A tryptophan on a beta strand anchored this site on a Brassicaceae S-protein homolog, with leucines and charged residues around it. The binder was a 63-residue miniprotein.

Target: MRKYLLSFFLILISFDSMNSLMPPLFRKFNVEIVNLLGFNKKLKVHCKSGSHDFPITYLNSGEKFQFQFTILLTTLYWCNLWQGPNYKHHVVFDAFLPDKDFIDGTCTGMHRNVCSWIAEEDGIYVINKQFQGEYFMYRWDAPSKNTSTGALASEYEFRNT

Starting binder: MRSKFKNLTREERERVVRRQRYIAARSEYVEDIRIDPYQVGPDEYEIDLEIKLRNPELQAALQ

Co-folded model of the target and the binder:
């Protein structure tokens, strides 16, 4: 038992030294989707990855859908959101990428290892500690090709300022 | 390191392929990536994904 524990520690030390310039592999990370739509509208949520295909969830006003995972190089989550009551307005976006610029720059949250996506009447926001709050990311009905974090974030920021 | 994506539409397949290539190209951990998408039905796809890591110790830990 102590032999395996020592080997496990040596592997963890190796990973830590590699992480100074790379995404934080093997850390637990949380993503949440929050319904802050007005008029008591429901939010329909469907998130997927390689290891999870979550059930479709309907959120009442103020409710959230939260999930936790371990960061690996293959950890990719995307979420489809539909704005109630008729669910005509829709967007799909990358809710998590195992990329340092995404984790440390975009999906920072206010606390370590938590990323919060907020659905509002005009679009999807992310909680960002550099802006000390909500940062606008995507408008409803944005084409899927435009919801890439790097290019789309720059494009939407320009259009909204 | 191996992974599988299931129940994908064509658009989702394209999203996963693009994102995994982007991640692999930027990662100093990754020596090579193999992405094998295939159709299993009308508008239904799966992806078999294999990442070869540069560090053998990291590779062993993920196996």
């Amino acid at each position: 038992m102590r032999k395996y524990l020592l080997s496990f520690f040596l592997i963890l030390i190796s990973f830590d030294s590699m992480n100074s310039l790379m995404p934080p592999l093997f850390r637990k990370f949380n993503v949440e989707i929050v319904n802050l739509l007005g008029f008591n509208k429901k939010l329909k949520v469907h998130c997927k990855s390689g290891s999870h295909d979550f059930p479709i969830t309907y959120l009442n006003s103020g409710e959230k859908f939260q999930f936790q995972f371990t960061i690996l190089l293959t950890t990719l989550y995307w979420c489809n959101l539909w704005q109630g009551p008729n669910y005509k307005h829709h967007v799909v976006f990358d809710a998590f990428l195992p990329d340092k610029d995404f984790i440390d720059g975009t999906c920072t949250g206010m606390h370590r290892n938590v990323c919060s996506w907020i659905a509002e009447e005009d679009g999807i926001y992310v909680i960002n500690k550099q802006f000390q709050g909500e940062y606008f990311m995507y408008r409803w009905d944005a084409p899927s090709k435009n919801t890439s974090t790097g290019a789309l974030a720059s494009e939407y920021e320009f259009r909204n300022t | 390191m191996r992974s599988k994506f299931k129940n994908l539409t064509r658009e989702e397949r394209e999203r996963v392929v693009r994102r995994q290539r982007y991640i692999a190209a930027r990662s100093e951990y990754v020596e090579d990536i193999r992405i094998d998408p295939y159709q299993v039905g009308p508008d239904e796809y799966e992806i078999d994904l294999e990442i070869k890591l540069r560090n053998p110790e990291l590779q062993a830990a993920l196996q």

Nothing here was measured: the structures were predicted, and every outcome was inferred from them.

That tryptophan, target Trp78, met binder Phe5, Leu8, Glu12, Arg15 and Val16. The binder's first helix also formed salt bridges with target Lys48, Asp94, Asp99 and Asp101, while its strands rested against the target loop around Leu73 and Thr74. Each design was built on the current lead, initially the starting binder, and compared with it.

The first design, R18E/E31K, reversed the charges of two binder residues with no lasting target contact. It was a better predicted binder and became the current lead. Neither new side chain engaged the target. Binder Ile51 gained contact with target Leu73 while binder Arg15 lost hydrogen bonds, so the contacts offered no clear explanation.

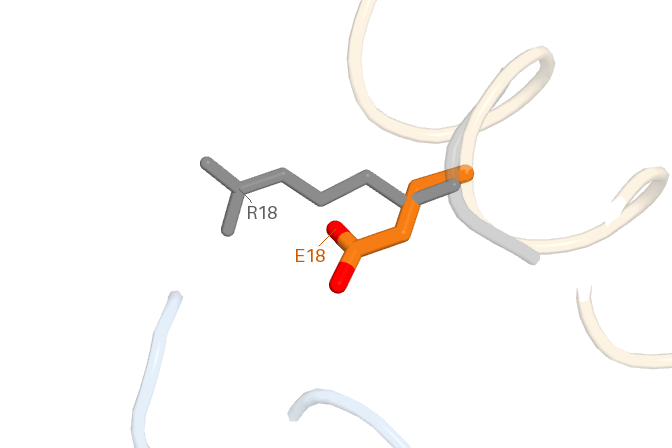
R18E, with the old side chain gray and the new one orange; target residues, otherwise blue, are too distant to appear. These views use one predicted model apiece and draw its polar contacts as dashes; some don't hold up in repeat predictions, and the text doesn't count them.

R19W/I23W/Y29F/L53W changed binder residues that touched target Asp94, Pro98, Leu25 and, faintly, Leu73, respectively. The modelled interaction got much weaker. No reliable binding arrangement emerged, perhaps because the tryptophans crowded the interface and the Asp94 salt bridge from position 19 was removed.

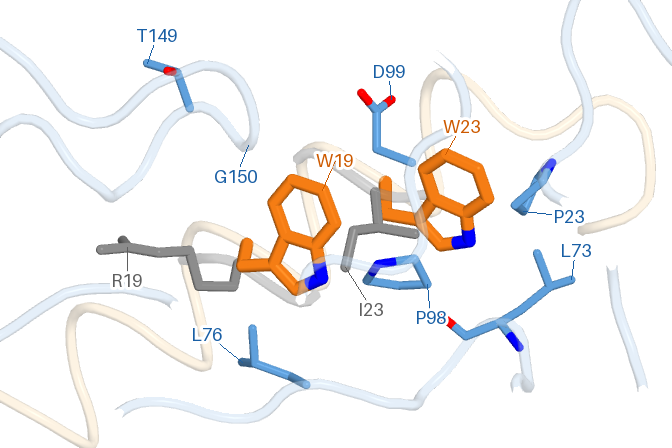
R19W and I23W near target Leu76, Pro98 and Asp99.

In V16L/Q20L/R26N/E28P, binder Val16 had rested on target Leu76 and Trp78, the glutamine had grazed target Thr74, the arginine had paired with target Asp99 and Asp101, and the glutamate had touched target Met22. The combination was computed to be strongly unfavorable. The leucines and proline found contacts, but the binder shifted and its Asn26 had no partner, making the lost salt bridges a plausible cause.

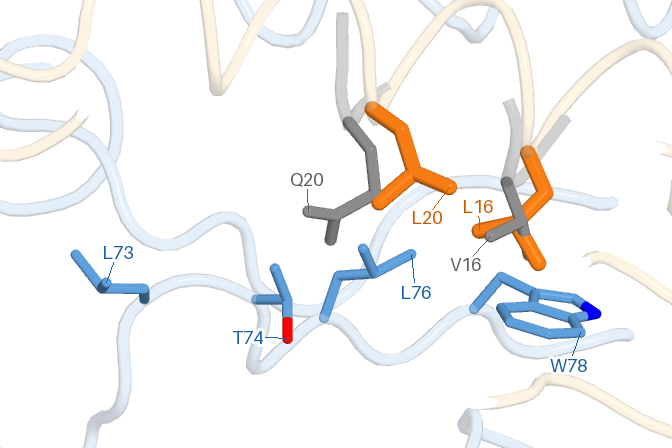
V16L and Q20L beside target Thr74, Leu76 and Trp78.

V16D/Y29F altered that same valine and binder Tyr29, which lay against target Met22, Pro23, Leu25 and Leu73. This design was expected to be a far weaker binder. It could not be placed with confidence. Burying a carboxylate against leucine and tryptophan was probably costly, though the missing tyrosine hydroxyl may also have mattered.

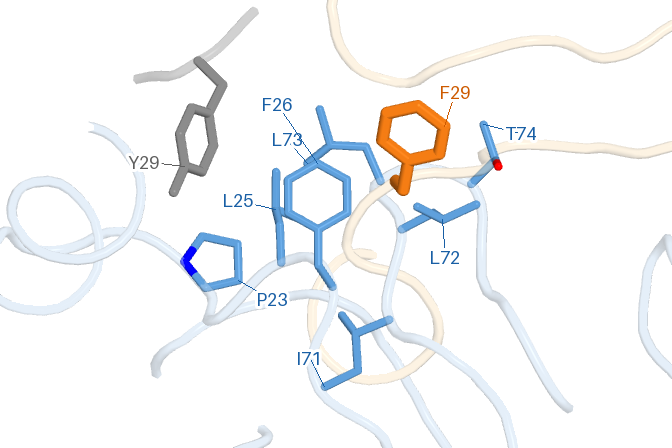
Y29F overlaid on the earlier complex, near target Pro23, Leu25 and Leu73.

K4R/R19L/Y22R/A61V replaced three peripheral binder residues and Arg19, which lay along target Leu76 and Leu97 and paired with Asp94. The result was a much poorer predicted binder. Binder Leu19 still touched both leucines but could not form the salt bridge, and the binder moved. Hydrophobic contact alone seemed insufficient there.

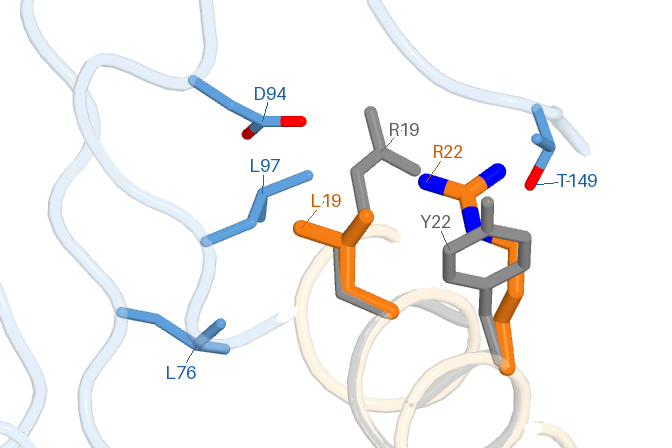
R19L and Y22R with target Leu76, Asp94, Leu97 and Thr149.

R15L/E57I changed binder Arg15, which touched target Trp78 and also paired with Asp94, and binder Glu57, which only brushed target Leu10. The modelled interaction got weaker. The new leucine kept the tryptophan contact and the isoleucine found no partner, pointing to the lost charge pair as the likely cost.

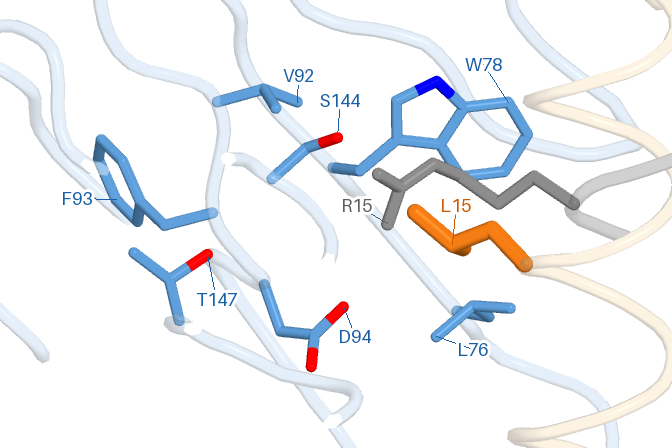
R15L beside target Trp78, Asp94 and Ser144.

N7E/R26A/I51V/L53A involved binder Asn7, with a backbone hydrogen bond to target Lys48, binder Arg26, with its aspartate partners, and two strand residues beside target Leu73. These substitutions were computed to be highly unfavorable. The complex had no dependable geometry, possibly because salt bridges and hydrophobic bulk were removed together.

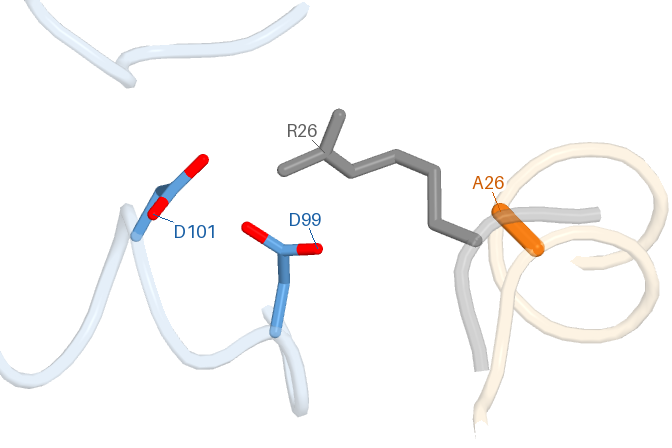
R26A overlaid on the earlier complex, opposite target Asp99 and Asp101.

Next came L8G/Q20I/I51V/E57D. Binder Leu8 and Ile51 had contacted target Trp78 and Leu73, respectively, while the other two only skimmed the surface. A much weaker binder was expected. Its placement was uncertain, and trimming side chains from two hydrophobic patches may have been responsible.

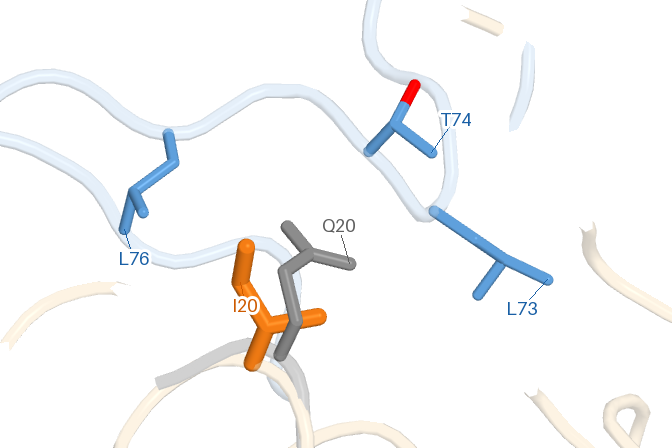
Q20I overlaid on the earlier complex, near target Leu73, Thr74 and Leu76.

E12D/E28M shortened binder Glu12, which paired with target Lys48 and hydrogen-bonded to Trp78, and replaced the glutamate touching target Met22. Predicted binding was about unchanged, and the current lead stayed. Binder Asp12 preserved both polar interactions, suggesting that the carboxylate mattered more than its reach. Binder Met28 made no lasting contact and Tyr29 lost some packing, with little apparent net cost.

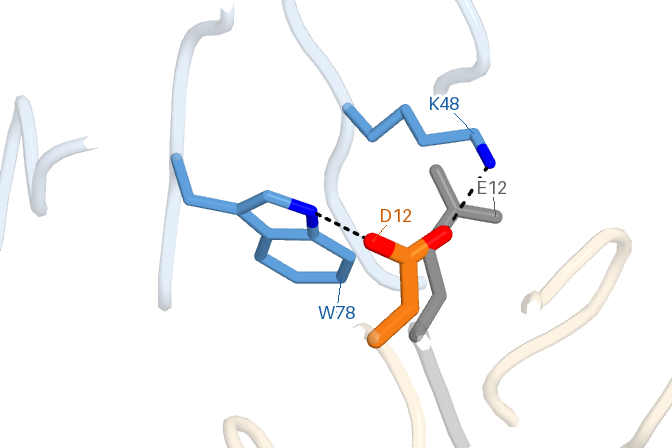
E12D with target Lys48 and Trp78.

S3T/I23W/R26F/E57D changed the binder's serine on target Thr74, its isoleucine on target Pro98, its aspartate-paired Arg26 and its peripheral Glu57. This was a far poorer predicted binder. No convincing complex formed. Large aromatics plausibly fitted badly beside the acidic loop, where phenylalanine could not replace arginine's charge.

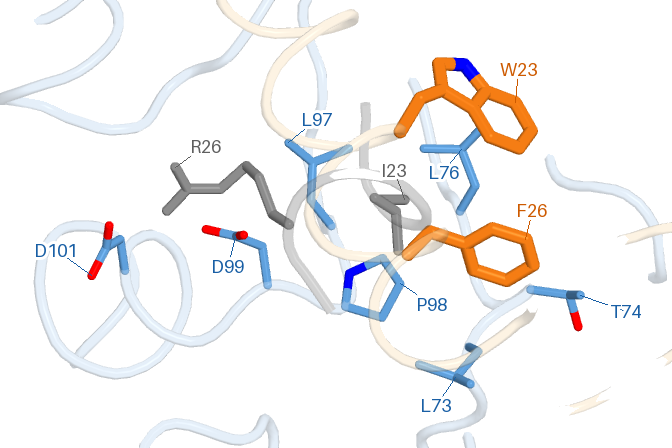
I23W and R26F overlaid on the earlier complex, near target Pro98, Asp99 and Asp101.

R21K/I23V/R34K/I51L exchanged two binder arginines without steady partners and the isoleucines on target Pro98 and Leu73. The set was computed to be favorable and was carried forward. Binder Val23 kept the proline contact, Leu51 reached target Thr74 as well as Leu73, and binder Ser3 and Gln20 gained hydrogen bonds to that threonine. A closer fit around this loop may have helped, although no substitution was isolated.

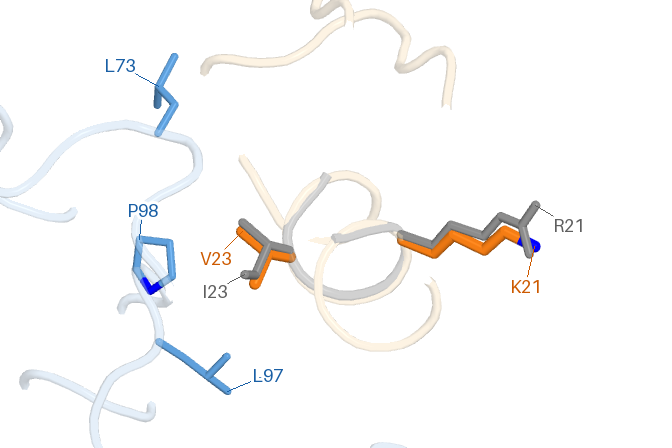
I23V and R21K with target Leu73, Leu97 and Pro98.

Q20L/V23Y replaced the glutamine now bonded to the backbone of target Thr74 and the valine on target Pro98. The modelled interaction became far weaker. Binder Tyr23 hydrogen-bonded to the proline's backbone, but the binder shifted, its Leu20 made no steady contact, and its Arg15 and Arg19 came off target Trp78 and Leu76. The larger ring may have displaced the helix.

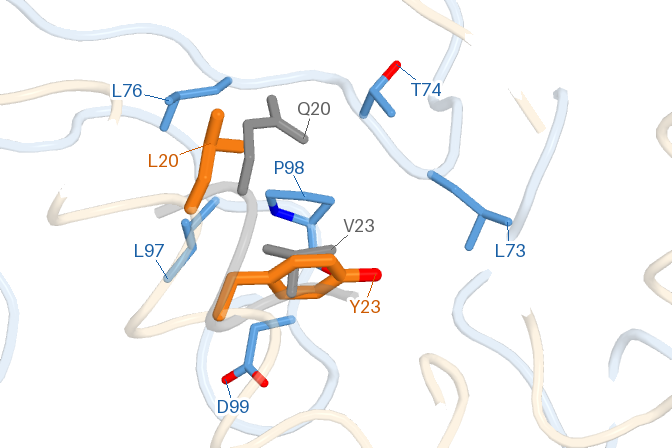
V23Y and Q20L near target Thr74, Leu76, Pro98 and Asp99.

E12Y/R19Y/R26M/L51R changed three salt-bridging binder residues and the leucine against target Leu73 and Thr74. It was expected to be a much weaker binder. No trustworthy orientation was found, consistent with losing charge pairs along the helix while putting a charge on a hydrophobic contact.

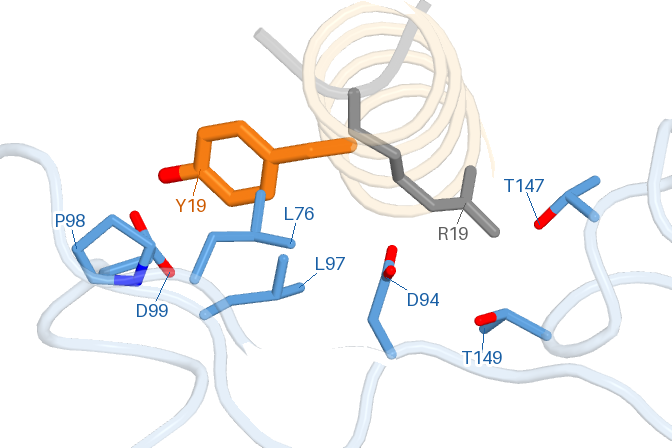
R19Y among target Leu76, Asp94 and Leu97.

In K6R/Q20L/Y22E/R26N, the original binder residues had contacted target Gly50, Thr74, Thr149 and the Asp99/Asp101 pair, respectively. The design was computed to be very unfavorable. Binder Arg6 kept its backbone hydrogen bond and Leu20 touched target Leu76, but binder Glu22 and Asn26 had no partners in the shifted complex. Making this stretch more negative probably suited the nearby aspartates poorly.

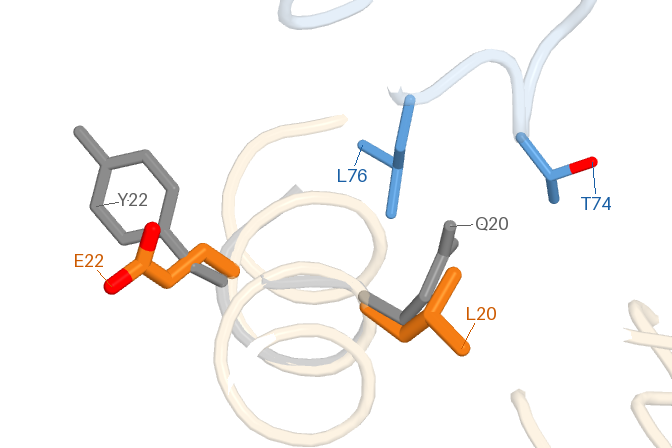
Q20L and Y22E with target Thr74 and Leu76.

F5S/L8D/R26K/L58V altered two binder residues covering target Trp78, along with binder Arg26 and the unengaged Leu58. A far poorer predicted binder resulted. Its position could not be settled. Polar replacements probably stripped the tryptophan of its hydrophobic cover, so this said little about lysine at position 26.

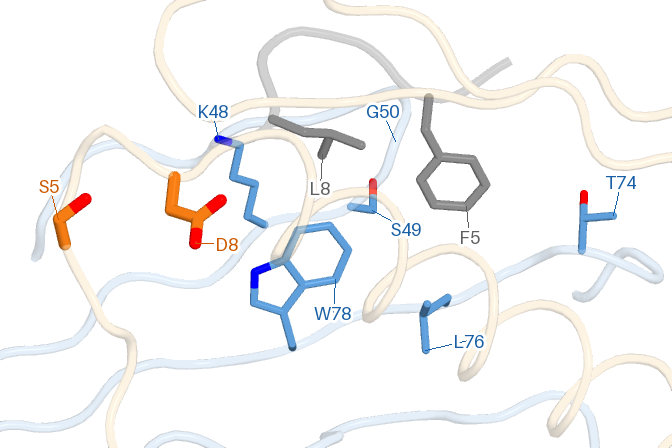
F5S and L8D overlaid on the earlier complex, near target Lys48, Leu76 and Trp78.

E12Q/Q20Y/A61Y/L62F changed the binder's partners for target Lys48, Thr74 and Phe26, plus an alanine with no steady contact. The modelled interaction weakened greatly. Binder Tyr20 and Phe62 retained their predecessors' contacts, but Gln12 lost the salt bridge and the hydrogen bond to target Trp78, and the binder moved. Neutralizing the carboxylate was a likely contributor, possibly alongside the added bulk.

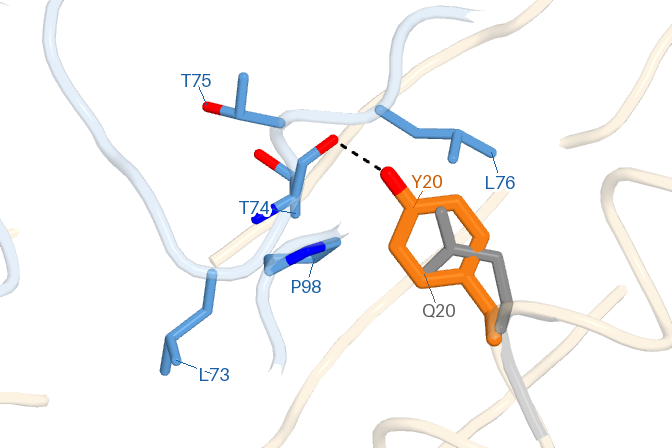
Q20Y beside target Leu73, Thr74 and Leu76.

Q20M/A25P/D32G/E44R replaced the glutamine bonded to target Thr74 and three binder residues without lasting contacts. It was expected to be a stronger binder and became the current lead. Binder Met20 gave up the hydrogen bond but lay against target Thr74 and Leu76. The binder shifted, with its Pro25 meeting target Phe158 and its Gly32 just brushing target Tyr156 through Phe158, while its Arg44 stayed free. Engagement of the target's C-terminal stretch may explain the gain, perhaps eased by removing an acid near target Glu157.

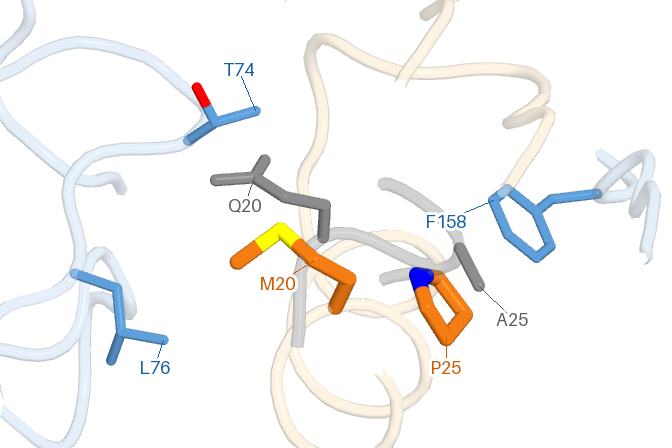
Q20M and A25P with target Thr74, Leu76 and Phe158.

That design was the best overall and a far better predicted binder than the start. It carried R18E/Q20M/R21K/I23V/A25P/E31K/D32G/R34K/E44R/I51L.

Final binder: MRSKFKNLTREERERVVERMKYVAPRSEYVKGIKIDPYQVGPDRYEIDLELKLRNPELQAALQ

In its confidently modelled interface, binder Lys31, Ile33 and Ile35 formed backbone hydrogen bonds with target Phe158, Tyr156 and Ser154, pairing strand with strand. Binder Lys52 added a salt bridge to target Glu155.

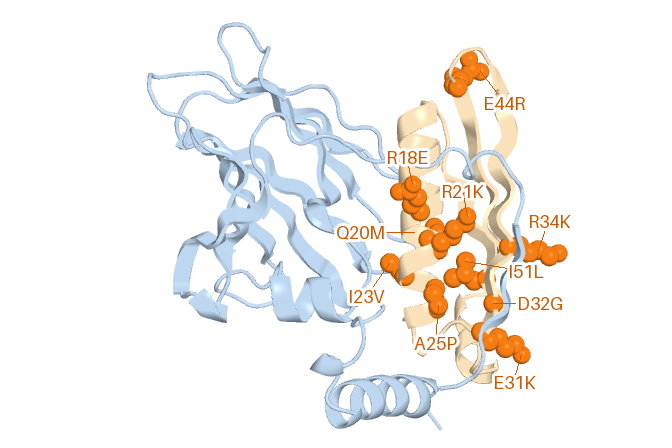
The final complex, with the target pale blue, the binder pale orange and side chains changed from the start as orange spheres.

Overall, the predictions favored hydrophobic binder residues at 5, 8 and 16 around target Trp78, and matched charges along the helix: a carboxylate at 12 for target Lys48, arginines at 15 and 19 for target Asp94, and arginine at 26 for target Asp99 and Asp101. They also favored modest nonpolar side chains, namely binder Met20 and Leu51 by target Thr74 and binder Val23 on target Pro98, together with a strand edge available to the target's C-terminal segment. Designs fared poorly when they removed those charges, put polar residues in the tryptophan's hydrophobic cover, or placed aromatics at binder positions 19 or 23. Because substitutions always came in groups, each of these preferences remained an inference.